Biochemist: The target's very first residue, a methionine, lies in the binding site. This is L-dopachrome isomerase from Gigasporaceae, and the binder is a nanobody, numbered sequentially along its chain.

Target: MPSVEVKTNVKVPDKITFLQALTDKGAEILNKPKEYMQIILEDEVAMTFAGTSDPTFCVNIFSRNSFSNLSKNTEMSQEFSKFIEEKLCIPPNRGYFFLKDPGEHRCGWNNKTFP

Starting nanobody: QVQLQESGGGLVQAGGSLRLSCAASGGTSSIDAVGWFRQAPGKEREFVAASLWNGRFTYYADSVRGRFTISRDNAKNTVYLEMNSLKPEDTAVYYCAAIDIPNDDFDDPRYYGFWGQGTQVTVSS

In silico complex, binder last:
Amino acid sequence: MPSVEVKTNVKVPDKITFLQALTDKGAEILNKPKEYMQIILEDEVAMTFAGTSDPTFCVNIFSRNSFSNLSKNTEMSQEFSKFIEEKLCIPPNRGYFFLKDPGEHRCGWNNKTFP
Amino acid sequence: QVQLQESGGGLVQAGGSLRLSCAASGGTSSIDAVGWFRQAPGKEREFVAASLWNGRFTYYADSVRGRFTISRDNAKNTVYLEMNSLKPEDTAVYYCAAIDIPNDDFDDPRYYGFWGQGTQVTVSS
């Protein structure tokens, strides 16, 4: 069950449109149903990257069984970078994407964990 | 209890086409997704394709992508696997299976709680 967490120091004026766009794009990139996606946006966060407060981002991408193929991981990072650059005008070298597999029985939902 | 019945298997020449059906009955409102798996003699059960019950998401094994299509007839509680450009390697017993508790690991047979009896597909060269 995927969750994508975006932190940035830029302002996102239409947050709902951003959340919906990343729901669609994230589901496409991760090859997961968009009905299972969670998107969290924190904008105007106090952040630095490489010693400056110029526009930056930090993105945490949680998805079970999605990150075992290292070359596909690179492709996914590139696709998420394109989304961030298009929507936030932040270059790919100004933030990190963290690809995180929580593992079996480490994602809780509806009083249970996913096997 | 959900029950699944496959049909449409048979003998077909390489390059040919076949459509499998999976009819679902008994408690179908609890189905989250339906998948197709196949098993050749002496091999492990292999994932083929899956669809959410609502039809809005499909997922395919790389070996069948572009040749096979999973679809659903909303009125009949039936899921189809349209198999085109068939190869001898596609010869197997094909099973349909259902997920009744949401799980996005569609290619793992352990998460499918209900299984059909299987239908034989034989592709001759």

How do they meet?

Structural biologist: Every structure and binding outcome here is computed rather than measured. The binder's CDR3 reaches the target's M1, K32, P33, R64, N65 and several residues near the C-terminus. CDR2 lies along the target's N31 to E35, and CDR1 touches its Y36. Each mutant is compared with the parent, meaning the best design so far.

Biochemist: Does D32N in the binder undermine what the starting design does well?

Structural biologist: No, it is predicted to build on it. This CDR1 residue hydrogen-bonds to the target's Y36 as either aspartate or asparagine, so that bond needs no charge. Elsewhere, the binder's D104 loses its salt bridge to the target's R64. The contacts don't explain the gain, though a neutral amide may be easier to shield from water. D32N enters the parent.

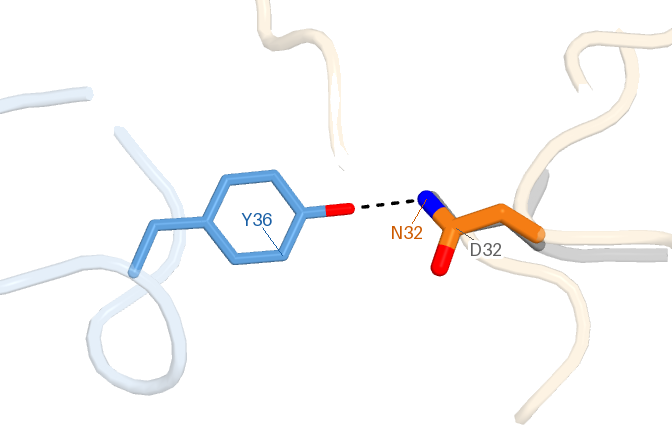
D32N beside the target's Y36, with the old side chain gray, the new one orange and target residues blue. Throughout, dashed lines are the polar contacts of just the one model drawn; the text follows the consensus of the predictions, so the two can differ.

Biochemist: Might the F106V mutant be expected to bind more poorly?

Structural biologist: Yes, far poorer binding is expected, and no reliable pose emerges. In the parent, this CDR3 phenylalanine rests against the target's P33. Aromatic faces pair well with proline rings, and valine probably lacks the reach and surface to stand in.

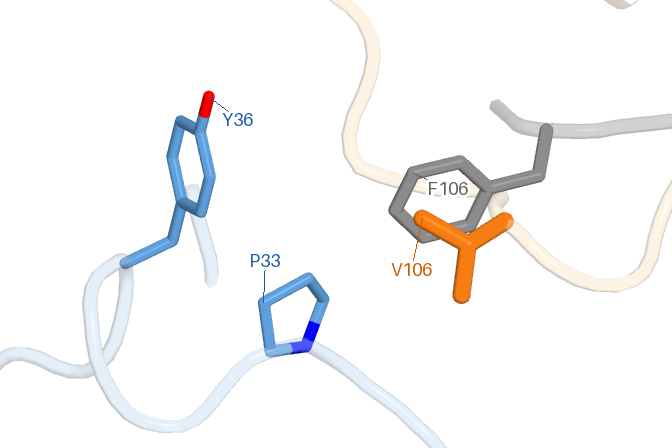
F106V with the target's P33 and Y36.

Biochemist: Are N103Y and D105V together expected to increase affinity?

Structural biologist: Yes, an increase is expected. In CDR3, N103 only grazes the target, whereas tyrosine settles against its M1, F114 and P115. D105 has a salt bridge to the target's R64 and a hydrogen bond to N65; valine packs against both instead. The binder's P102 also gains contact with F114, while its Y111 loses hydrogen bonds to R64 and the P115 backbone. Added nonpolar packing plausibly outweighs the lost polar bonds, but I can't divide the credit. Both substitutions carry forward.

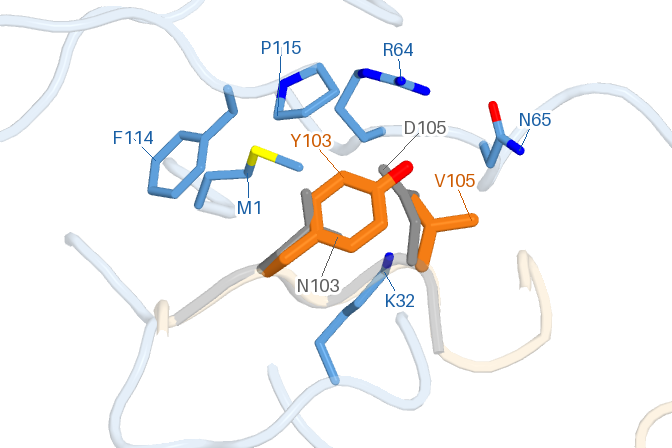
N103Y and D105V among the target's M1, R64, N65, F114 and P115.

Biochemist: Up, down or flat: binding after Y103F, R110K and G113A?

Structural biologist: Up, by prediction. All three are in CDR3. Phenylalanine keeps tyrosine's contacts and adds the target's R64, so the hydroxyl seems dispensable. Lysine preserves arginine's salt bridge to the target's E104, and neither glycine nor alanine at 113 makes a lasting contact. The binder's I101 now meets P115 and its Y111 bonds to R64 again, though P102 leaves F114 and D104 stops packing against M1. No substitution can be singled out, and all three join the parent.

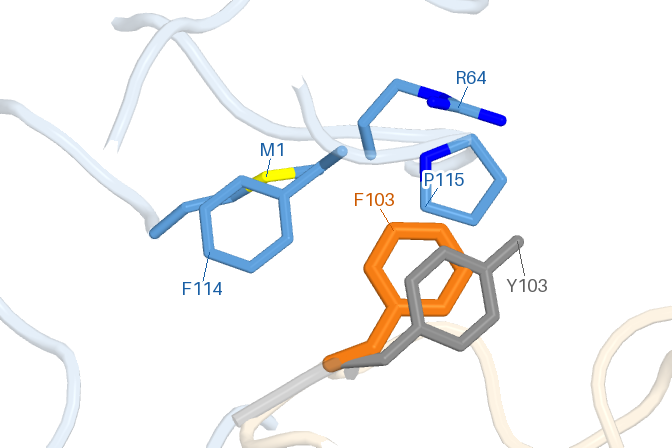
Y103F amid the target's M1, R64, F114 and P115.

Biochemist: Would you expect F103L, D104R and F106S to destabilise the complex?

Structural biologist: Yes, it is likely destabilised severely, with no trustworthy pose. The parent's D104 forms a salt bridge with the target's K32 and hydrogen-bonds to the M1 backbone. Arginine would bring a positive charge to that lysine, while the other substitutions strip away both neighbouring aromatic rings. Any of these could contribute.

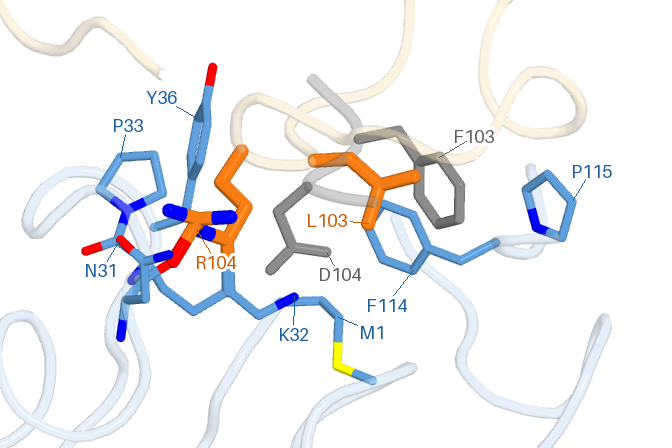
F103L and D104R near the target's M1, K32, Y36 and F114.

Biochemist: Does F103N alone undermine the parent's fit?

Structural biologist: Yes, it is predicted to weaken binding. Asparagine merely brushes the target's M1, Y36, F114 and P115. The binder's L52 and P102 also lose their packing on Y36, although its D104 regains packing on M1. This lone substitution shows that F103 contributes, probably because a small amide cannot cover that largely nonpolar patch.

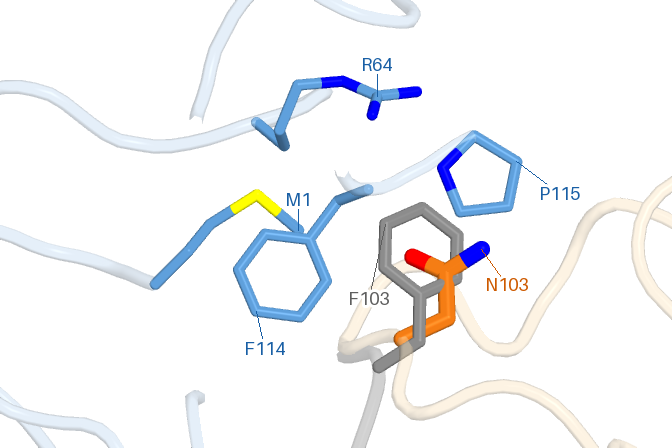
F103N with the target's M1, R64, F114 and P115.

Biochemist: Might T58R, F103N and K110R together bind more poorly?

Structural biologist: Yes, much poorer binding is expected. Asparagine again gives up the ring's packing, and the binder's L52, I101 and P102 each lose a contact. Position 58 in CDR2 scarcely reaches the target's N31 either way, and R110 keeps the bridge to the target's E104. The drop exceeds that for F103N alone, suggesting a further cost from one or both arginines, but their own contacts don't reveal it.

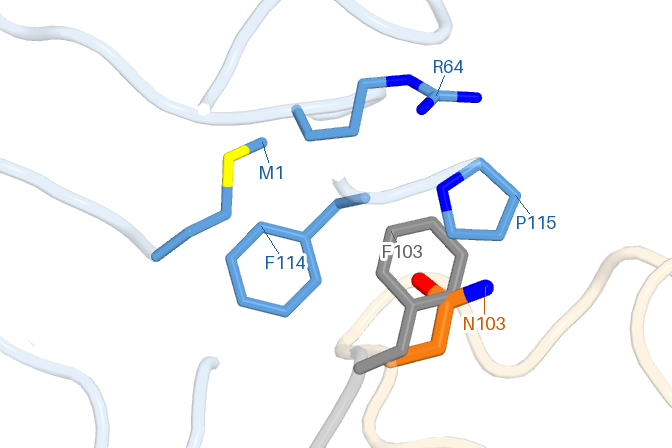
F103N, one substitution in this mutant, near the target's M1, R64, F114 and P115.

Biochemist: Are L52A, F57M and F103W expected to raise affinity?

Structural biologist: No, a large decrease is expected, and the binder shifts position. In CDR2, L52 lies against the target's P33, E35 and Y36, whereas alanine holds no stable contact. Methionine at 57 touches P33 and K34, losing phenylalanine's hold on N31 and K32. Tryptophan leaves the M1 and F114 patch for P33 and Y36, and hydrogen-bonds to E35. Smaller CDR2 side chains and a bulkier CDR3 ring may together unseat the binder.

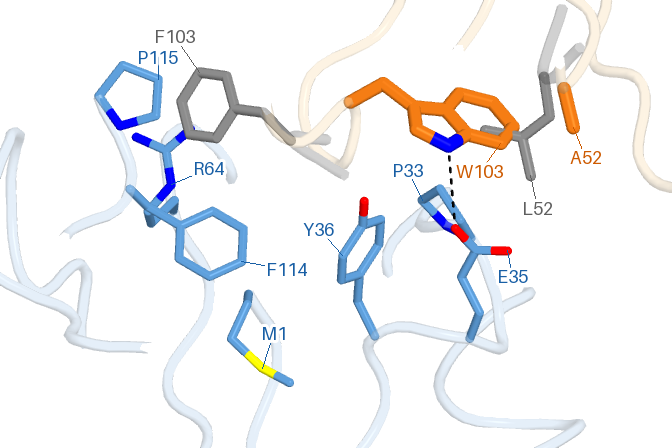
L52A and F103W with the target's M1, P33, E35, Y36 and F114.

Biochemist: Up, down or flat after I101L?

Structural biologist: Flat, as modelled. Isoleucine at this CDR3 position contacts the target's P115, and leucine contacts the adjacent F114 instead. That looks like an even trade of nonpolar surface. The parent keeps I101.

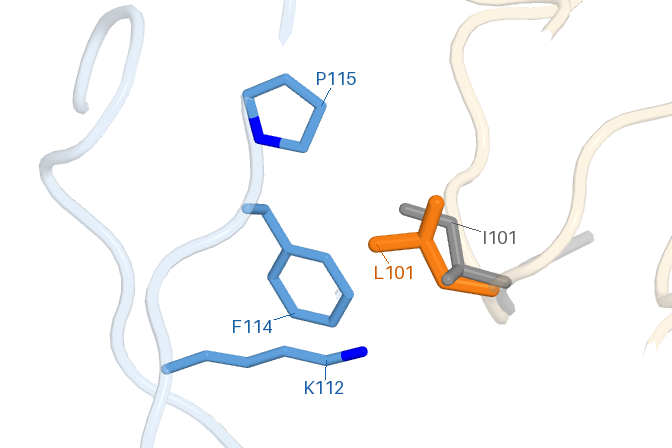
I101L beside the target's F114 and P115.

Biochemist: Would you expect P102A, F103W and D104H to destabilise the complex?

Structural biologist: Yes, strong destabilisation is predicted, and the binder has no dependable placement. The parent's P102 sits against the target's Y36 and W109. Alanine would reduce that surface and may loosen CDR3, tryptophan may crowd the space at 103, and histidine removes the negative charge facing the target's K32. Their effects can't be separated.

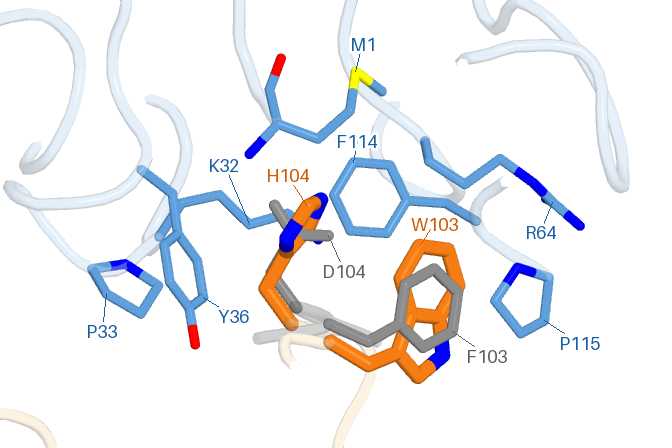
F103W and D104H among the target's M1, K32, Y36 and F114.

Biochemist: Do F57V, Y59H and I101W undermine what the parent does well?

Structural biologist: Yes, substantially, according to the prediction, which finds no convincing pose. The binder's F57 spans the target's N31, K32 and P33, and its Y59 adds packing on N31. Smaller residues probably leave that stretch underpacked, while tryptophan may be too large for isoleucine's place by P115.

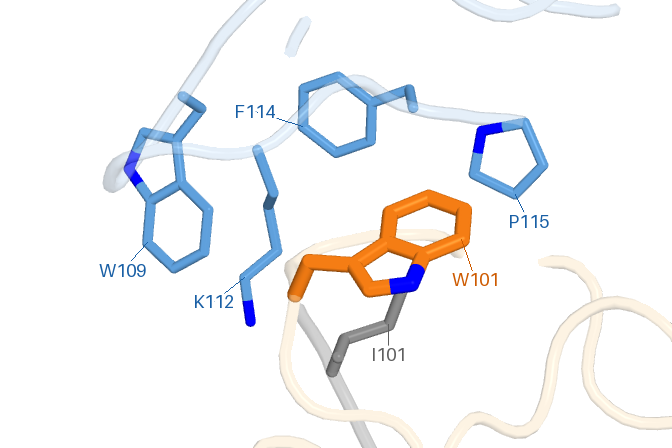
I101W near the target's W109, F114 and P115.

Biochemist: Might the mutant with F103V, D104E and F106Y bind more poorly?

Structural biologist: Yes, it should bind far more poorly. Valine hardly reaches the target's M1 and loses the other contacts of F103. Glutamate retains aspartate's hydrogen bonds but not the salt bridge to the target's K32, so matching the charge doesn't guarantee the geometry. Tyrosine still rests on P33, while the binder's L52 loses Y36. I suspect the losses at 103 and 104, but can't clear F106Y.

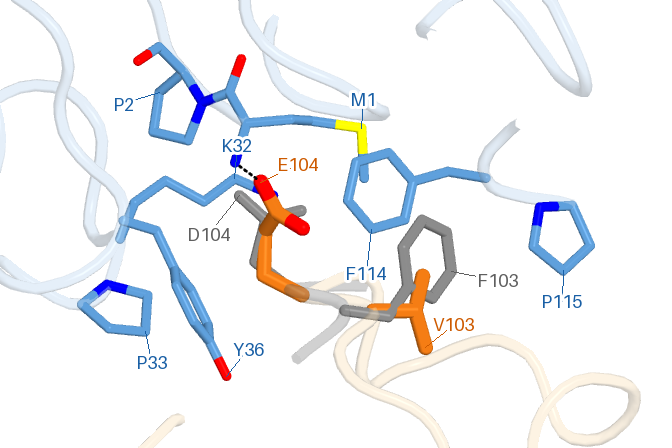
F103V and D104E with the target's M1, K32, Y36 and F114.

Biochemist: Are N32F, F57S and P102I expected to increase affinity?

Structural biologist: No, a steep decrease is expected, with the pose left uncertain. Phenylalanine cannot make the side-chain hydrogen bond that the binder's N32 forms with the target's Y36. Serine removes the ring covering the target's N31 to P33, and isoleucine replaces the rigid proline against Y36 and W109. All three CDRs are altered, so the cause may be shared.

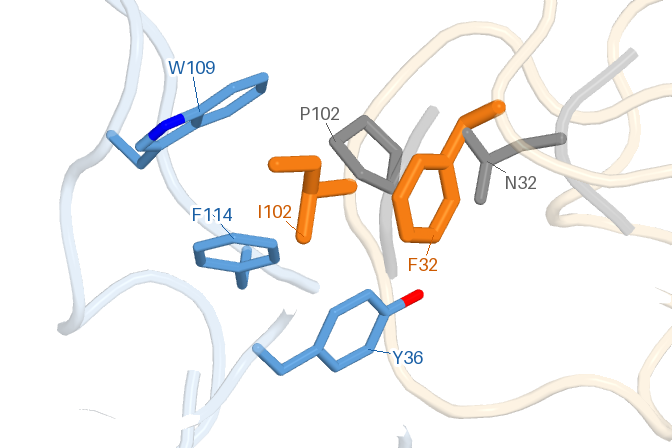
N32F and P102I around the target's Y36, W109 and F114.

Biochemist: Up, down or flat with F57W?

Structural biologist: Down, in the prediction. Tryptophan meets the same target residues as phenylalanine, N31, K32 and P33, so the contacts alone don't account for it. The larger ring may simply fit less comfortably.

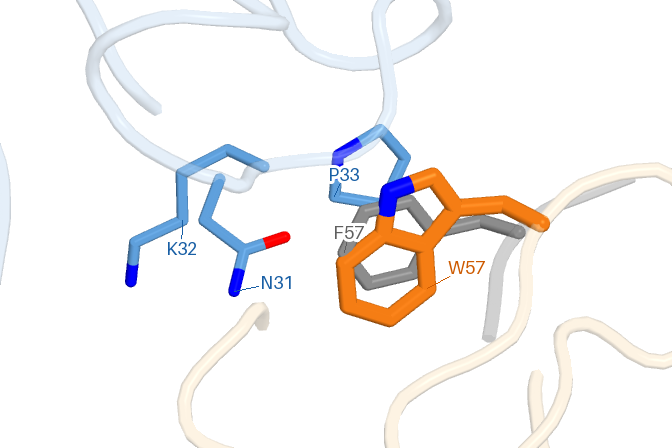
F57W against the target's N31, K32 and P33.

Biochemist: Would you expect F57N and Y59D to destabilise the complex?

Structural biologist: Yes, it is likely much less stable. Asparagine keeps only the target's P33 among phenylalanine's partners, and aspartate just skims N31, where tyrosine packs. The binder's I101 moves from P115 to W109 and F114, and its P102 gains F114, apparently without compensating. Small polar groups seem poor replacements for this pair of CDR2 rings.

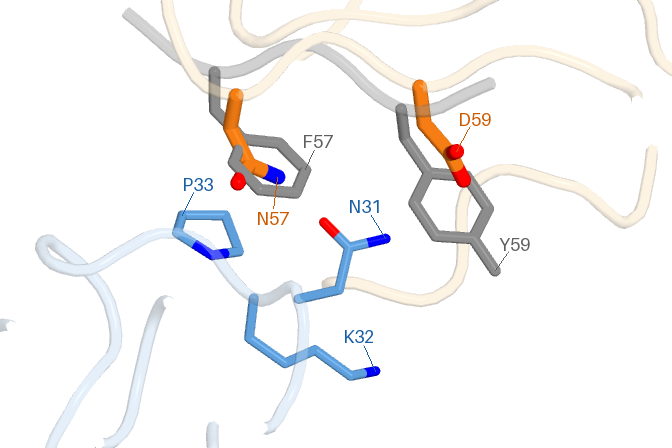
F57N and Y59D alongside the target's N31, K32 and P33.

Biochemist: Do R56N, I101K and F106I undermine the parent's binding?

Structural biologist: Yes, the predicted loss is large, and no credible pose remains. R56 in CDR2 has only a marginal contact with the target's E35 in this parent. Lysine would put a charge where I101 meets P115, and isoleucine removes the ring resting on P33. That last change echoes F106V, though it isn't isolated here.

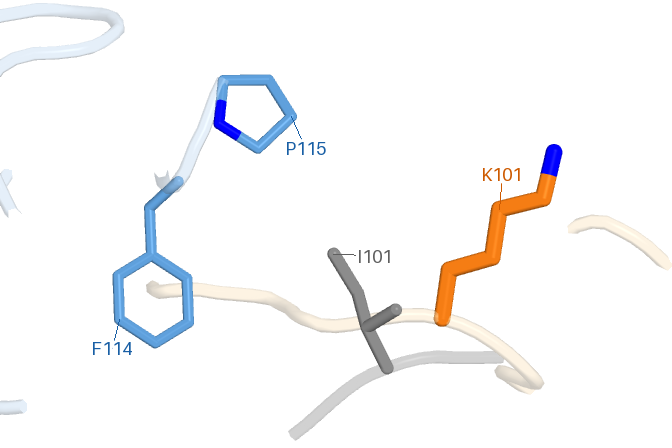
I101K beside the target's F114 and P115.

Biochemist: Which design comes out best overall?

Structural biologist: The one carrying D32N, N103F, D105V, R110K and G113A. It is predicted to bind far better than the starting nanobody, with a confidently modelled interface.

Final nanobody: QVQLQESGGGLVQAGGSLRLSCAASGGTSSINAVGWFRQAPGKEREFVAASLWNGRFTYYADSVRGRFTISRDNAKNTVYLEMNSLKPEDTAVYYCAAIDIPFDVFDDPKYYAFWGQGTQVTVSS

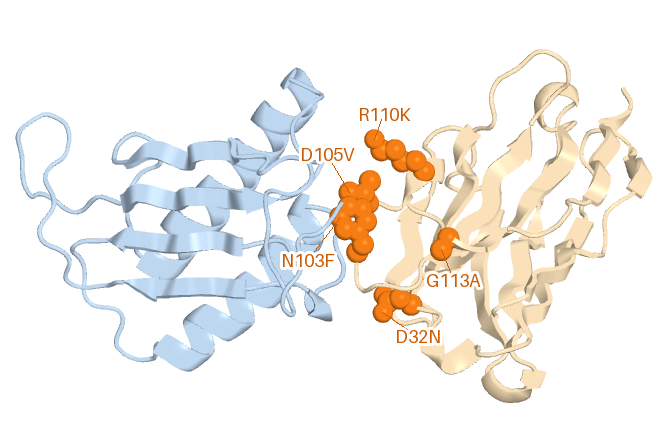
The whole final complex, with the target pale blue, the binder pale orange and side chains that differ from the start as orange spheres.

Biochemist: So what does this target want from a binder?

Structural biologist: The predictions favor phenylalanine at three binder positions: 103 against the target's M1, R64, F114 and P115, 106 on its P33, and 57 along its N31 to P33. Single substitutions support each, with asparagine at 103, valine at 106 and tryptophan at 57 all predicted to weaken binding.

Around those rings, they favor a neutral amide at 32 for the target's Y36, and either isoleucine or leucine at 101. The best design also uses aspartate at 104 for the target's K32 and M1 backbone, lysine at 110 for the target's E104, and packing from L52, Y59, P102 and V105, although the evidence for these comes from combined substitutions.

Avoid exchanging the three rings for small or polar side chains, assuming that a larger ring fits better, or disturbing the binder's D104 together with its neighbours.